# Mutating a nanobody against a NadR/Ttd14 AAA domain-containing protein

The target was a bacterial NadR/Ttd14 AAA domain-containing protein, possibly a single domain of it.

Target sequence: MLDKINKRVVLAGGPSTGKTSIINKLKSKNFCCFDEAAREILDKFKLKGLEFKNDPYEISNEIFIKRDIDYNKANLLKCKKNVVFYDRGIHEITAYLNSINMSSDYWNNLPKKYIYDLIFIFNPWEEIYTKDENRIENFSDAKKISPFIHRVYEESGINLIEVPNIGINERINFILKNT

Starting nanobody, numbered sequentially along the chain: QVQLQESGGGLVAAGGSLRLSCAASGNTSGIILIGWYRQAPGKERELVASIHRRDLAYYADSVKGRFTISRDNAKNTVYLAMASLKPEDTAVYYCAALDLYNDYFSLTDPRSYNYWGQGTQVTVSS

Co-folded model of the target and the binder:
Amino acid sequence: MLDKINKRVVLAGGPSTGKTSIINKLKSKNFCCFDEAAREILDKFKLKGLEFKNDPYEISNEIFIKRDIDYNKANLLKCKKNVVFYDRGIHEITAYLNSINMSSDYWNNLPKKYIYDLIFIFNPWEEIYTKDENRIENFSDAKKISPFIHRVYEESGINLIEVPNIGINERINFILKNT
Amino acid sequence: QVQLQESGGGLVAAGGSLRLSCAASGNTSGIILIGWYRQAPGKERELVASIHRRDLAYYADSVKGRFTISRDNAKNTVYLAMASLKPEDTAVYYCAALDLYNDYFSLTDPRSYNYWGQGTQVTVSS
Repeated sequence: MLDKINKRVVLAGGPSTGKTSIINKLKSKNFCCFDEAAREILDKFKLKGLEFKNDPYEISNEIFIKRDIDYNKANLLKCKKNVVFYDRGIHEITAYLNSINMSSDYWNNLPKKYIYDLIFIFNPWEEIYTKDENRIENFSDAKKISPFIHRVYEESGINLIEVPNIGINERINFILKNT
Repeated sequence: QVQLQESGGGLVAAGGSLRLSCAASGNTSGIILIGWYRQAPGKERELVASIHRRDLAYYADSVKGRFTISRDNAKNTVYLAMASLKPEDTAVYYCAALDLYNDYFSLTDPRSYNYWGQGTQVTVSS
């Protein structure tokens, strides 16, 4: 029953890199996709008067639980072309914590228990960048986090491909060609 | 199917301690997180503490520093050690488990939890 036949592909990168449009397009093409976990969780914490910078471990814990659930669900799905796309991966929690000097042995070692097959990195792209209401990151923060995201995936040994800053259809074709 | 059985409740004086146990049986391989909820008369259930299978723990602000959640994997049992108990801790305590088959996740929302025990009463007298 649980035949591991799905390739786990992460779309990595900060907000306002065009990732949401790519995920929505992949869904419209009937690919299995797991949405970004952080927005709903951050909205909940914002209503409690908490922001990521004030309670990074508590927020990271909840994001991790959601990403862990989604990671394991790939073993249960029957997906088009045997691939599942993730809007960010578990490793990016460690990247965020490192970027704000809140690294820990737990968070540095936790991602080692999770194996994604392929990482597409989306770089900050100033011309399409837009602040959203959650404001957990802006363009400056996205540029700050980017090298930490690159480092955590590179250190994992996972195949890592940068997505060019080109139009949405071309990026979709690039991703599917290289998946 | 998973079955959850709580034990360890009872009557205790303020300032005292209790340890609750939640024994899980059945097909537990998909369980991601086990938590303790409590419900006082006339109140909604509230998440008190939870522990993820990677040992990440959550505590409600009202119990931080007084309650400790832990696991014994060999016994498929989760414990809630409650110290410095107060009358406002009086409630029925429920064990709940979240599995990976649930389509909805919010840590504190009871709808995220697939399995529930029948509850154990904790009464803290002044």

All structures and outcomes described here were predicted by computation, and none was verified by measurement.

## CDR3 along the target's Ile69, Lys73 and Leu76

The first mutant, Tyr101→Asn, replaced a ring in the binder's CDR3 that rested against target Leu76. With this mutation, the predicted association seemed to hold, and the starting design remained the baseline. Asparagine only grazed Leu76, suggesting that the ring's contact had contributed little.

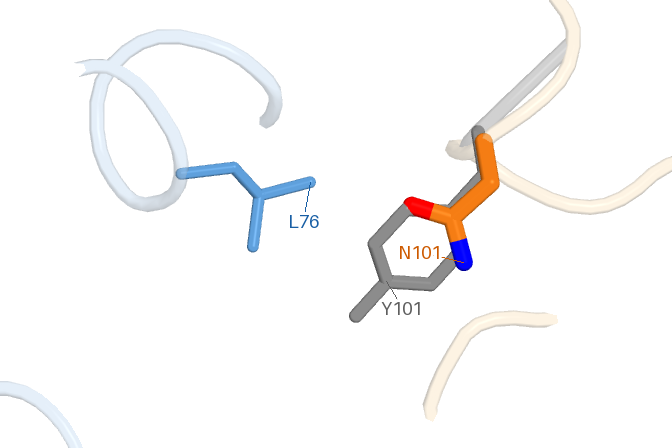
Tyr101→Asn beside target Leu76, with the old side chain gray, the new one orange and the target residue blue. In every panel, a dashed line is a polar contact in that particular model; the description keeps to bonds found in a majority of the models.

Asn102→Asp altered the next residue, which had a backbone hydrogen bond with target Lys73. The likely effect was stronger predicted binding, and this mutant became the baseline. Aspartate scarcely reached Lys73, but binder Tyr104 gained a hydrogen bond to target Glu62 and packing against Ile65 and Ile69. Binder His52, Leu98 and Phe105 each lost some packing, so the benefit may have come from the loop resettling around Tyr104.

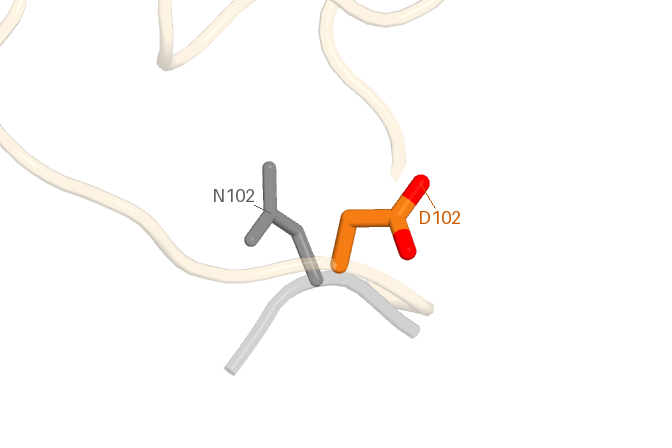
Asn102→Asp, with no target residue near enough to be drawn.

Leu98→Met changed a CDR3 residue that now only brushed target Ile69. Think of it as a large downgrade to predicted binding on this baseline. The nanobody could not be placed reliably on the target, leaving no contacts to explain the loss.

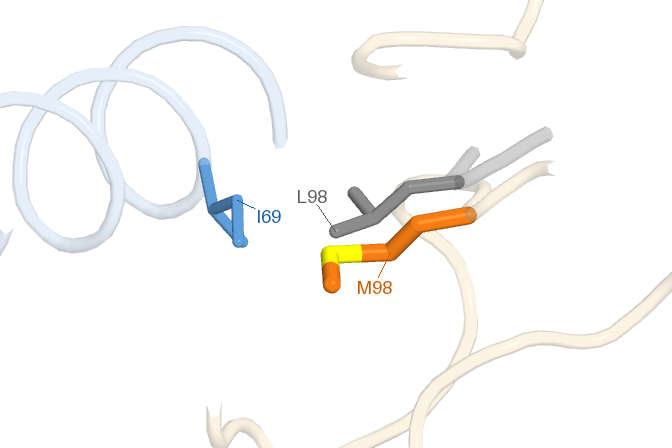
Leu98→Met beside target Ile69.

## CDR2 and CDR1 near the target's Phe64 and Ile65

Leu56→His replaced a CDR2 leucine nestled against target Asn61, Phe64 and Tyr106. With histidine there, the modelled association seemed to deteriorate sharply, and no dependable binding arrangement emerged. A rigid, polar ring probably suited this largely aromatic patch less well than leucine did.

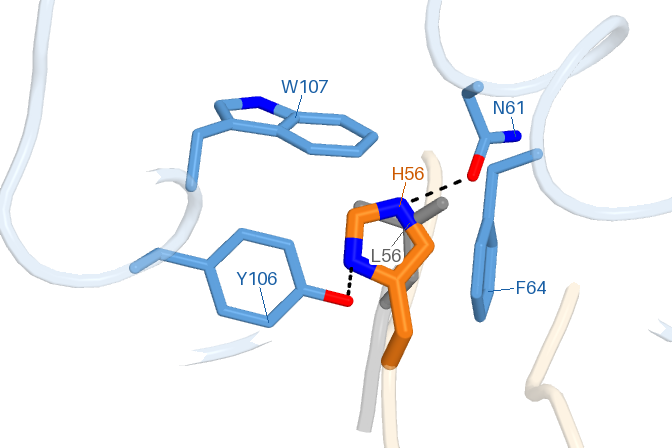
Leu56→His among target Asn61, Phe64, Tyr106 and Trp107.

Leu33→Phe enlarged a CDR1 residue that had no consistent contact with the target. The predicted effect was much weaker binding. The complex was too uncertain to yield contacts, though the larger ring may have crowded the neighboring binding loops.

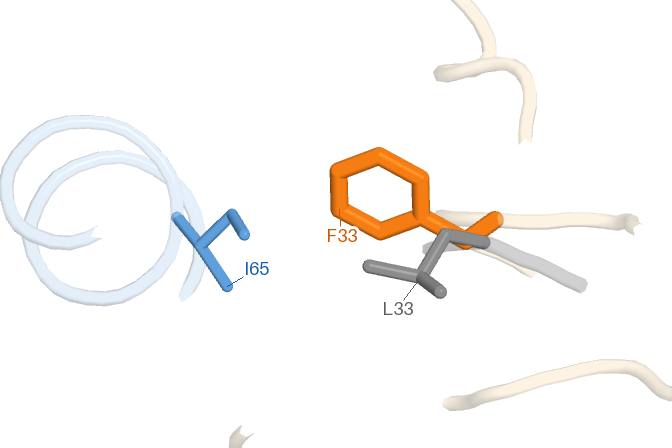
Leu33→Phe near target Ile65.

## CDR3 and CDR1 along the target's Glu62 to Leu76

Ser106→Gly removed a CDR3 side chain at a position in faint contact with target Glu62. It amounted to an upgrade to predicted binding and was carried forward. Glycine stayed just as marginal to Glu62, but binder Tyr104 now also reached target Ile41. Glycine permits backbone angles that other residues disfavor, which may have helped the nearby tyrosine settle.

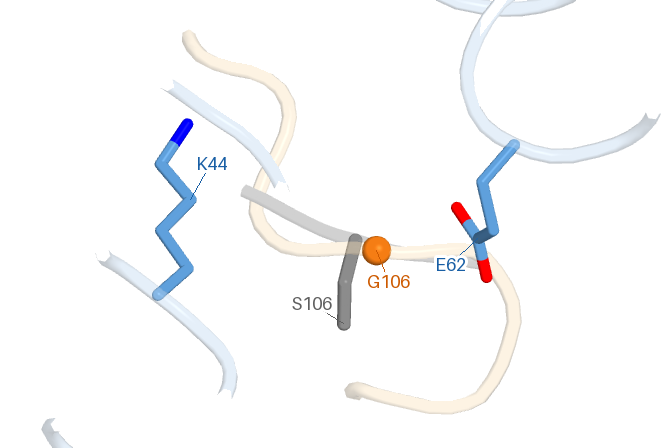
Ser106→Gly with target Lys44 and Glu62.

Ile32→Val shortened a CDR1 side chain lying against target Ile69. With valine, the computed association seemed to hold, and the baseline was unchanged. The Ile69 contact survived, while binder Leu100 gained packing against target Ile69 and Asn72 and binder Arg53 lost its hydrogen bond to Asn72. A smaller hydrophobic residue apparently sufficed.

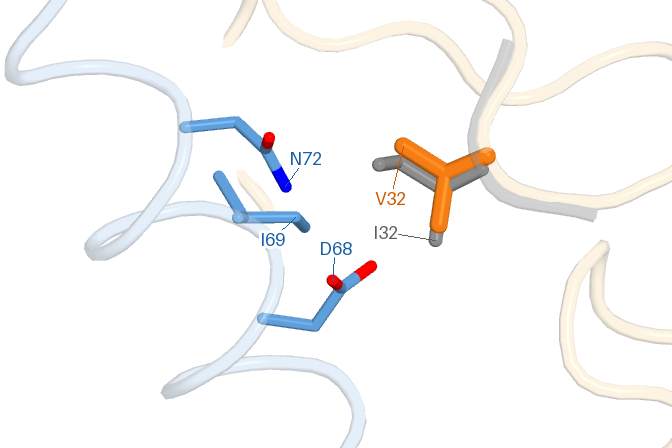
Ile32→Val with target Asp68, Ile69 and Asn72.

Tyr101→Leu exchanged the ring on target Leu76 for an aliphatic side chain. Binding was predicted to be neither stronger nor weaker, so the baseline stood. Leucine only skimmed Leu76, while binder Leu100 picked up contacts with target Ile69, Asn72 and Lys73. As with asparagine, the ring looked dispensable.

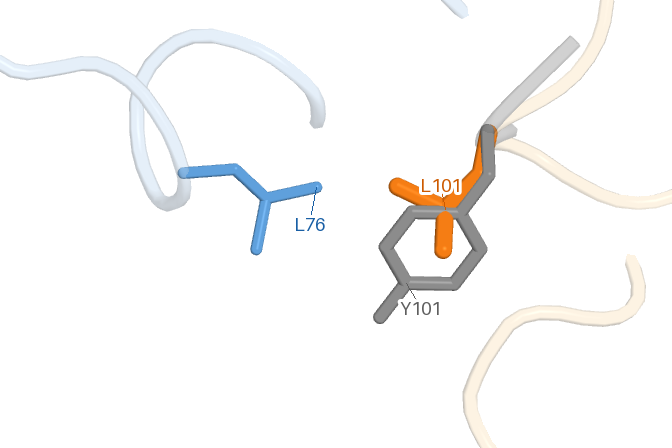
Tyr101→Leu beside target Leu76.

Ile32→Pro again replaced the CDR1 residue on target Ile69. Think of this one as a downgrade to expected binding. Proline gave up Ile69 for a glancing contact with target Asp68. Binder Leu100 shifted from target Leu76 to Ile69 and Asn72, and binder Tyr104 lost target Ile41. Proline's short reach and constrained backbone may both have contributed.

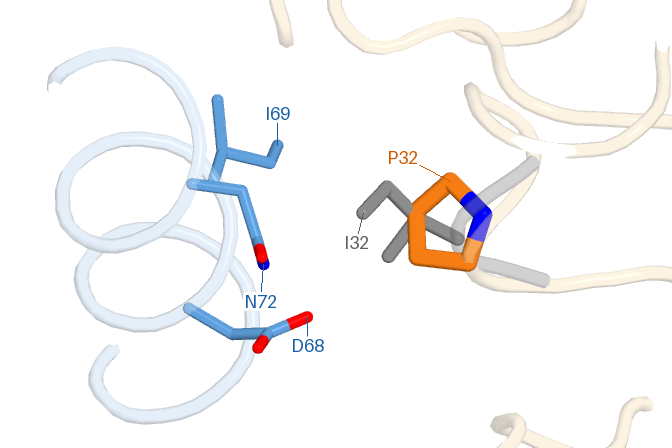
Ile32→Pro with target Asp68, Ile69 and Asn72.

## The CDR2 and CDR3 contact patches

Arg53→Tyr/Arg54→Tyr/Leu56→Ser/Leu107→Glu changed both loops. Binder Arg53 had formed a salt bridge with target Asp68 and a hydrogen bond with Asn72. Binder Arg54 had lain against target Phe64, Leu110, Lys113 and Tyr114, hydrogen bonding to Tyr106 and Tyr114. Binder Leu56 had occupied its aromatic patch, and Leu107 had made a backbone hydrogen bond with target Glu62.

With these mutations, the predicted association seemed to deteriorate severely, and no trustworthy complex emerged. Disturbing so much of CDR2 was a plausible cause, but no single mutation could be blamed.

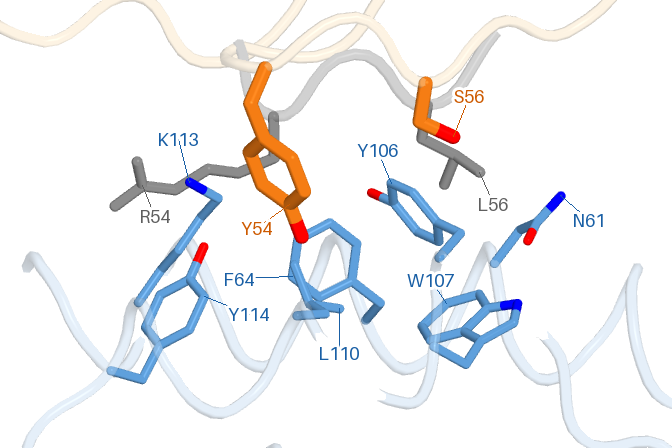
Arg54→Tyr/Leu56→Ser, laid onto the earlier design's pose, with target residues including Phe64, Tyr106, Leu110 and Tyr114.

Arg53→His/Ala57→Val/Leu98→Met/Tyr101→Leu also replaced the arginine that engaged target Asp68 and Asn72. Binder Ala57 had no stable contact, while Leu98 leaned on target Ile69 and binder Tyr101 on target Leu76. The likely effect was stronger modelled binding, and all four mutations entered the baseline.

His53 packed against target Asp68 and hydrogen bonded to it, and binder Val57 still made no lasting contact. Met98 grazed target Ile65, binder Leu101 kept target Leu76, and binder Leu100 gained target Lys73. The gain could not be assigned to one mutation. Alone, Tyr101→Leu had been neutral and Leu98→Met very unfavorable on an earlier baseline, so a mutation's effect apparently depended on its surroundings.

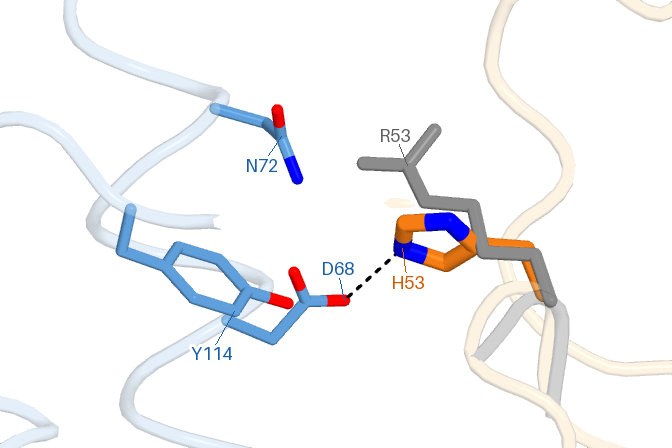
Arg53→His with target Asp68, Asn72 and Tyr114.

Phe105→Ile changed a CDR3 residue that had a backbone hydrogen bond with target Lys48. Think of it as neutral for predicted binding; it was not kept. Isoleucine lacked that bond and only brushed target Lys44, suggesting that neither the bond nor the ring was essential.

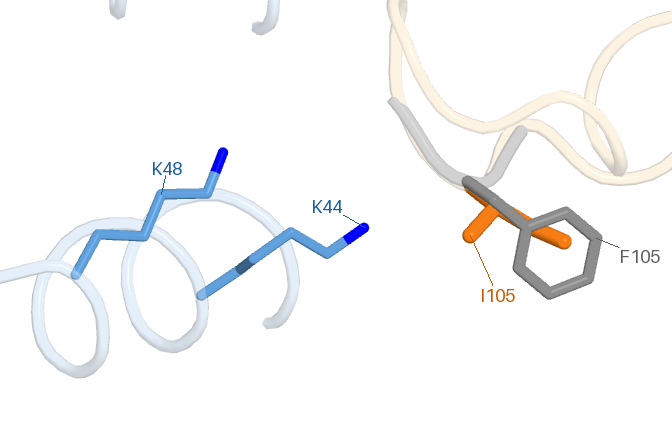
Phe105→Ile with target Lys44 and Lys48.

Leu56→Glu put a charge where leucine had met target Asn61, Phe64 and Tyr106. With glutamate, the computed association seemed to deteriorate greatly. It touched and hydrogen bonded to Tyr106 but lost Asn61 and Phe64. Binder Arg54 also lost its packing against target Phe64 and Leu110 and its backbone bond with Tyr106. As with histidine, a polar group seemed a poor substitute for hydrophobic packing, even with a new hydrogen bond.

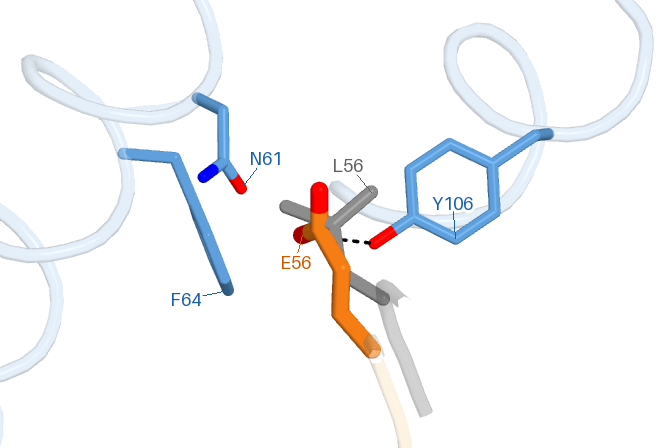
Leu56→Glu among target Asn61, Phe64 and Tyr106.

## The loops around the target's Ile65, Asp68 and Ile69

Ile32→Phe enlarged the CDR1 side chain on target Ile69. The expected effect was neither stronger nor weaker binding, and the baseline kept isoleucine. The ring retained Ile69, which binder Leu100 also reached, while binder Leu101, Tyr104 and Leu107 lost packing against target Leu76, Lys66 and Ile65, respectively. Size seemed to matter little provided that position 32 still met Ile69.

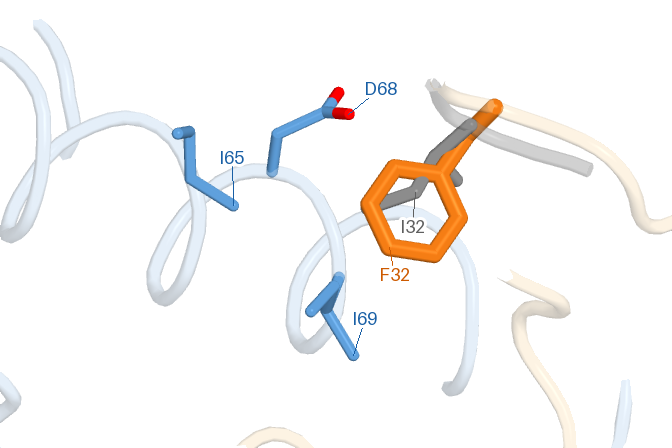
Ile32→Phe with target Ile65, Asp68 and Ile69.

His52→Arg replaced a CDR2 histidine that sat against target Phe64 and Asp68 and hydrogen bonded to the latter. It amounted to a major downgrade to predicted binding, with no reliable placement of the nanobody. Although arginine can pair with aspartate, it was probably too long for the site that the compact ring had filled.

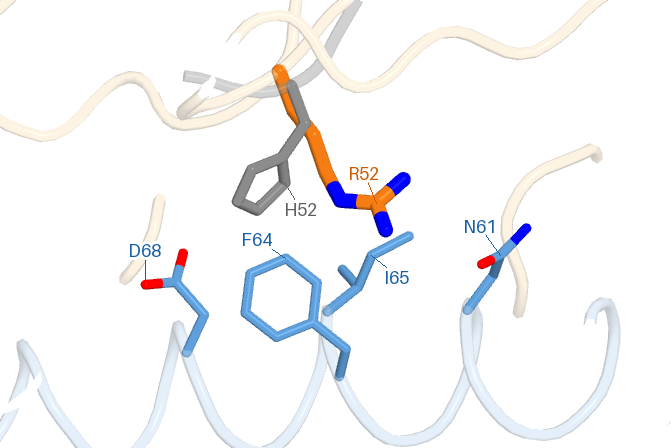
His52→Arg, laid onto the earlier design's pose, with target Asn61, Phe64, Ile65 and Asp68.

Arg54→Ser/Leu100→Val/Tyr104→Asn/Phe105→Met altered CDR2 and CDR3 together. Arg54 had engaged target Phe64, Tyr106, Leu110, Lys113 and Tyr114. Binder Tyr104 had spanned target Ile41, Ile65, Lys66 and Ile69, with hydrogen bonds to Lys44 and Glu62. Binder Leu100 and Phe105 had contacted target Lys73 and Lys48, respectively.

The predicted effect was far weaker binding, and the model found no convincing complex. Shrinking the well-connected Arg54 and Tyr104 was a plausible cause, though neither mutation was tested alone.

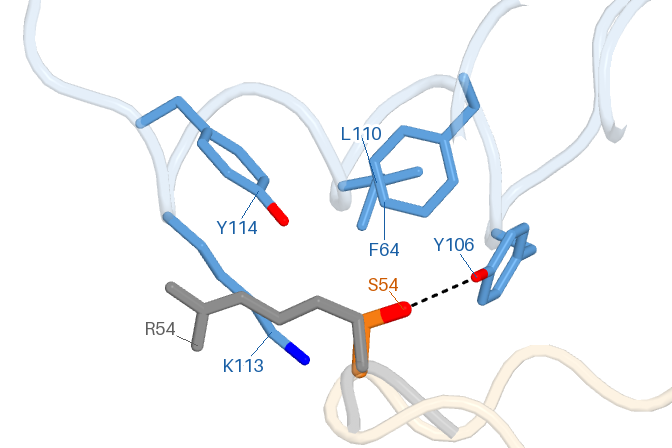
Arg54→Ser with target Phe64, Tyr106, Leu110, Lys113 and Tyr114.

Leu33→Tyr replaced the CDR1 leucine, which by now lightly touched target Ile65. Think of it as a steep downgrade to modelled binding. Tyrosine did pack against Ile65, but binder His53 traded its packing against target Asp68 for a hydrogen bond to Asn72. Binder Arg54 lost target Phe64 and its backbone bond with Tyr106. Together with the phenylalanine mutant, this suggested that an aromatic ring here displaced CDR2.

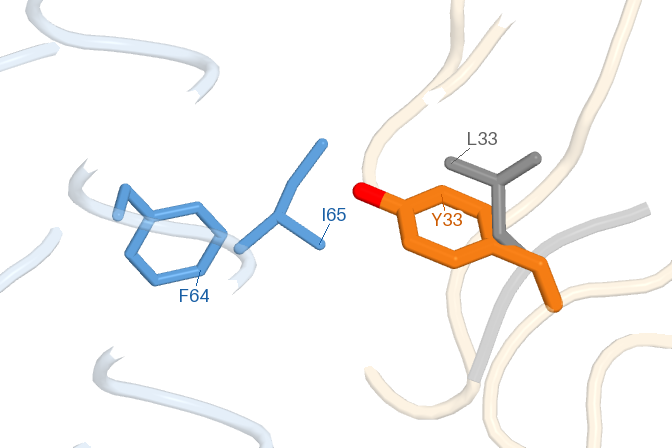
Leu33→Tyr with target Phe64 and Ile65.

## The whole interface

The best design carried Arg53→His/Ala57→Val/Leu98→Met/Tyr101→Leu/Asn102→Asp/Ser106→Gly. It was predicted to bind far better than the starting nanobody, and its interface was modelled with confidence.

Final sequence: QVQLQESGGGLVAAGGSLRLSCAASGNTSGIILIGWYRQAPGKERELVASIHHRDLVYYADSVKGRFTISRDNAKNTVYLAMASLKPEDTAVYYCAAMDLLDDYFGLTDPRSYNYWGQGTQVTVSS

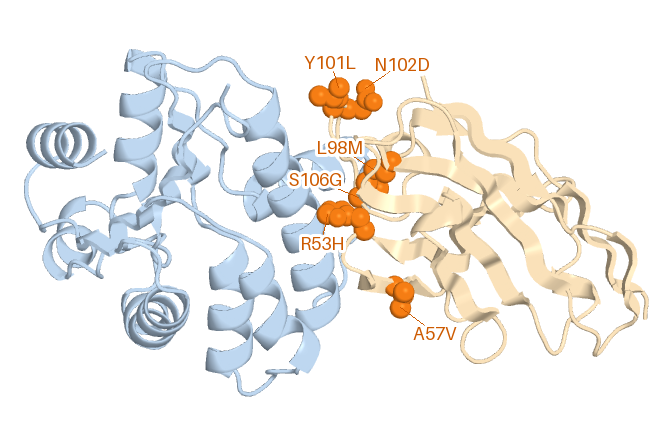
The final complex, with the target pale blue, the binder pale orange and side chains that differ from the start as orange spheres.

In CDR2, the predictions favored a compact hydrogen-bonding His52 at target Asp68 and a hydrophobic Leu56 against target Phe64 and Tyr106. The best design also placed binder His53 on target Asp68 and the binder's long Arg54 across target Phe64, Leu110 and Lys113, although these two positions were varied only in combinations.

In CDR3, the predictions favored Asp102 and Gly106. Each accompanied wider contacts for Tyr104, whose ring covered target Ile41, Ile65 and Ile69 while it hydrogen bonded to Glu62. Binder positions 101 and 105 tolerated the single substitutions tried, and position 32 accepted hydrophobic side chains that reached target Ile69.

The predictions argued against polar or charged residues at binder position 56, arginine at 52, aromatic rings at 33 and proline at 32. They also disfavored both combinations that removed Arg54, and supported Met98 only alongside its accompanying mutations.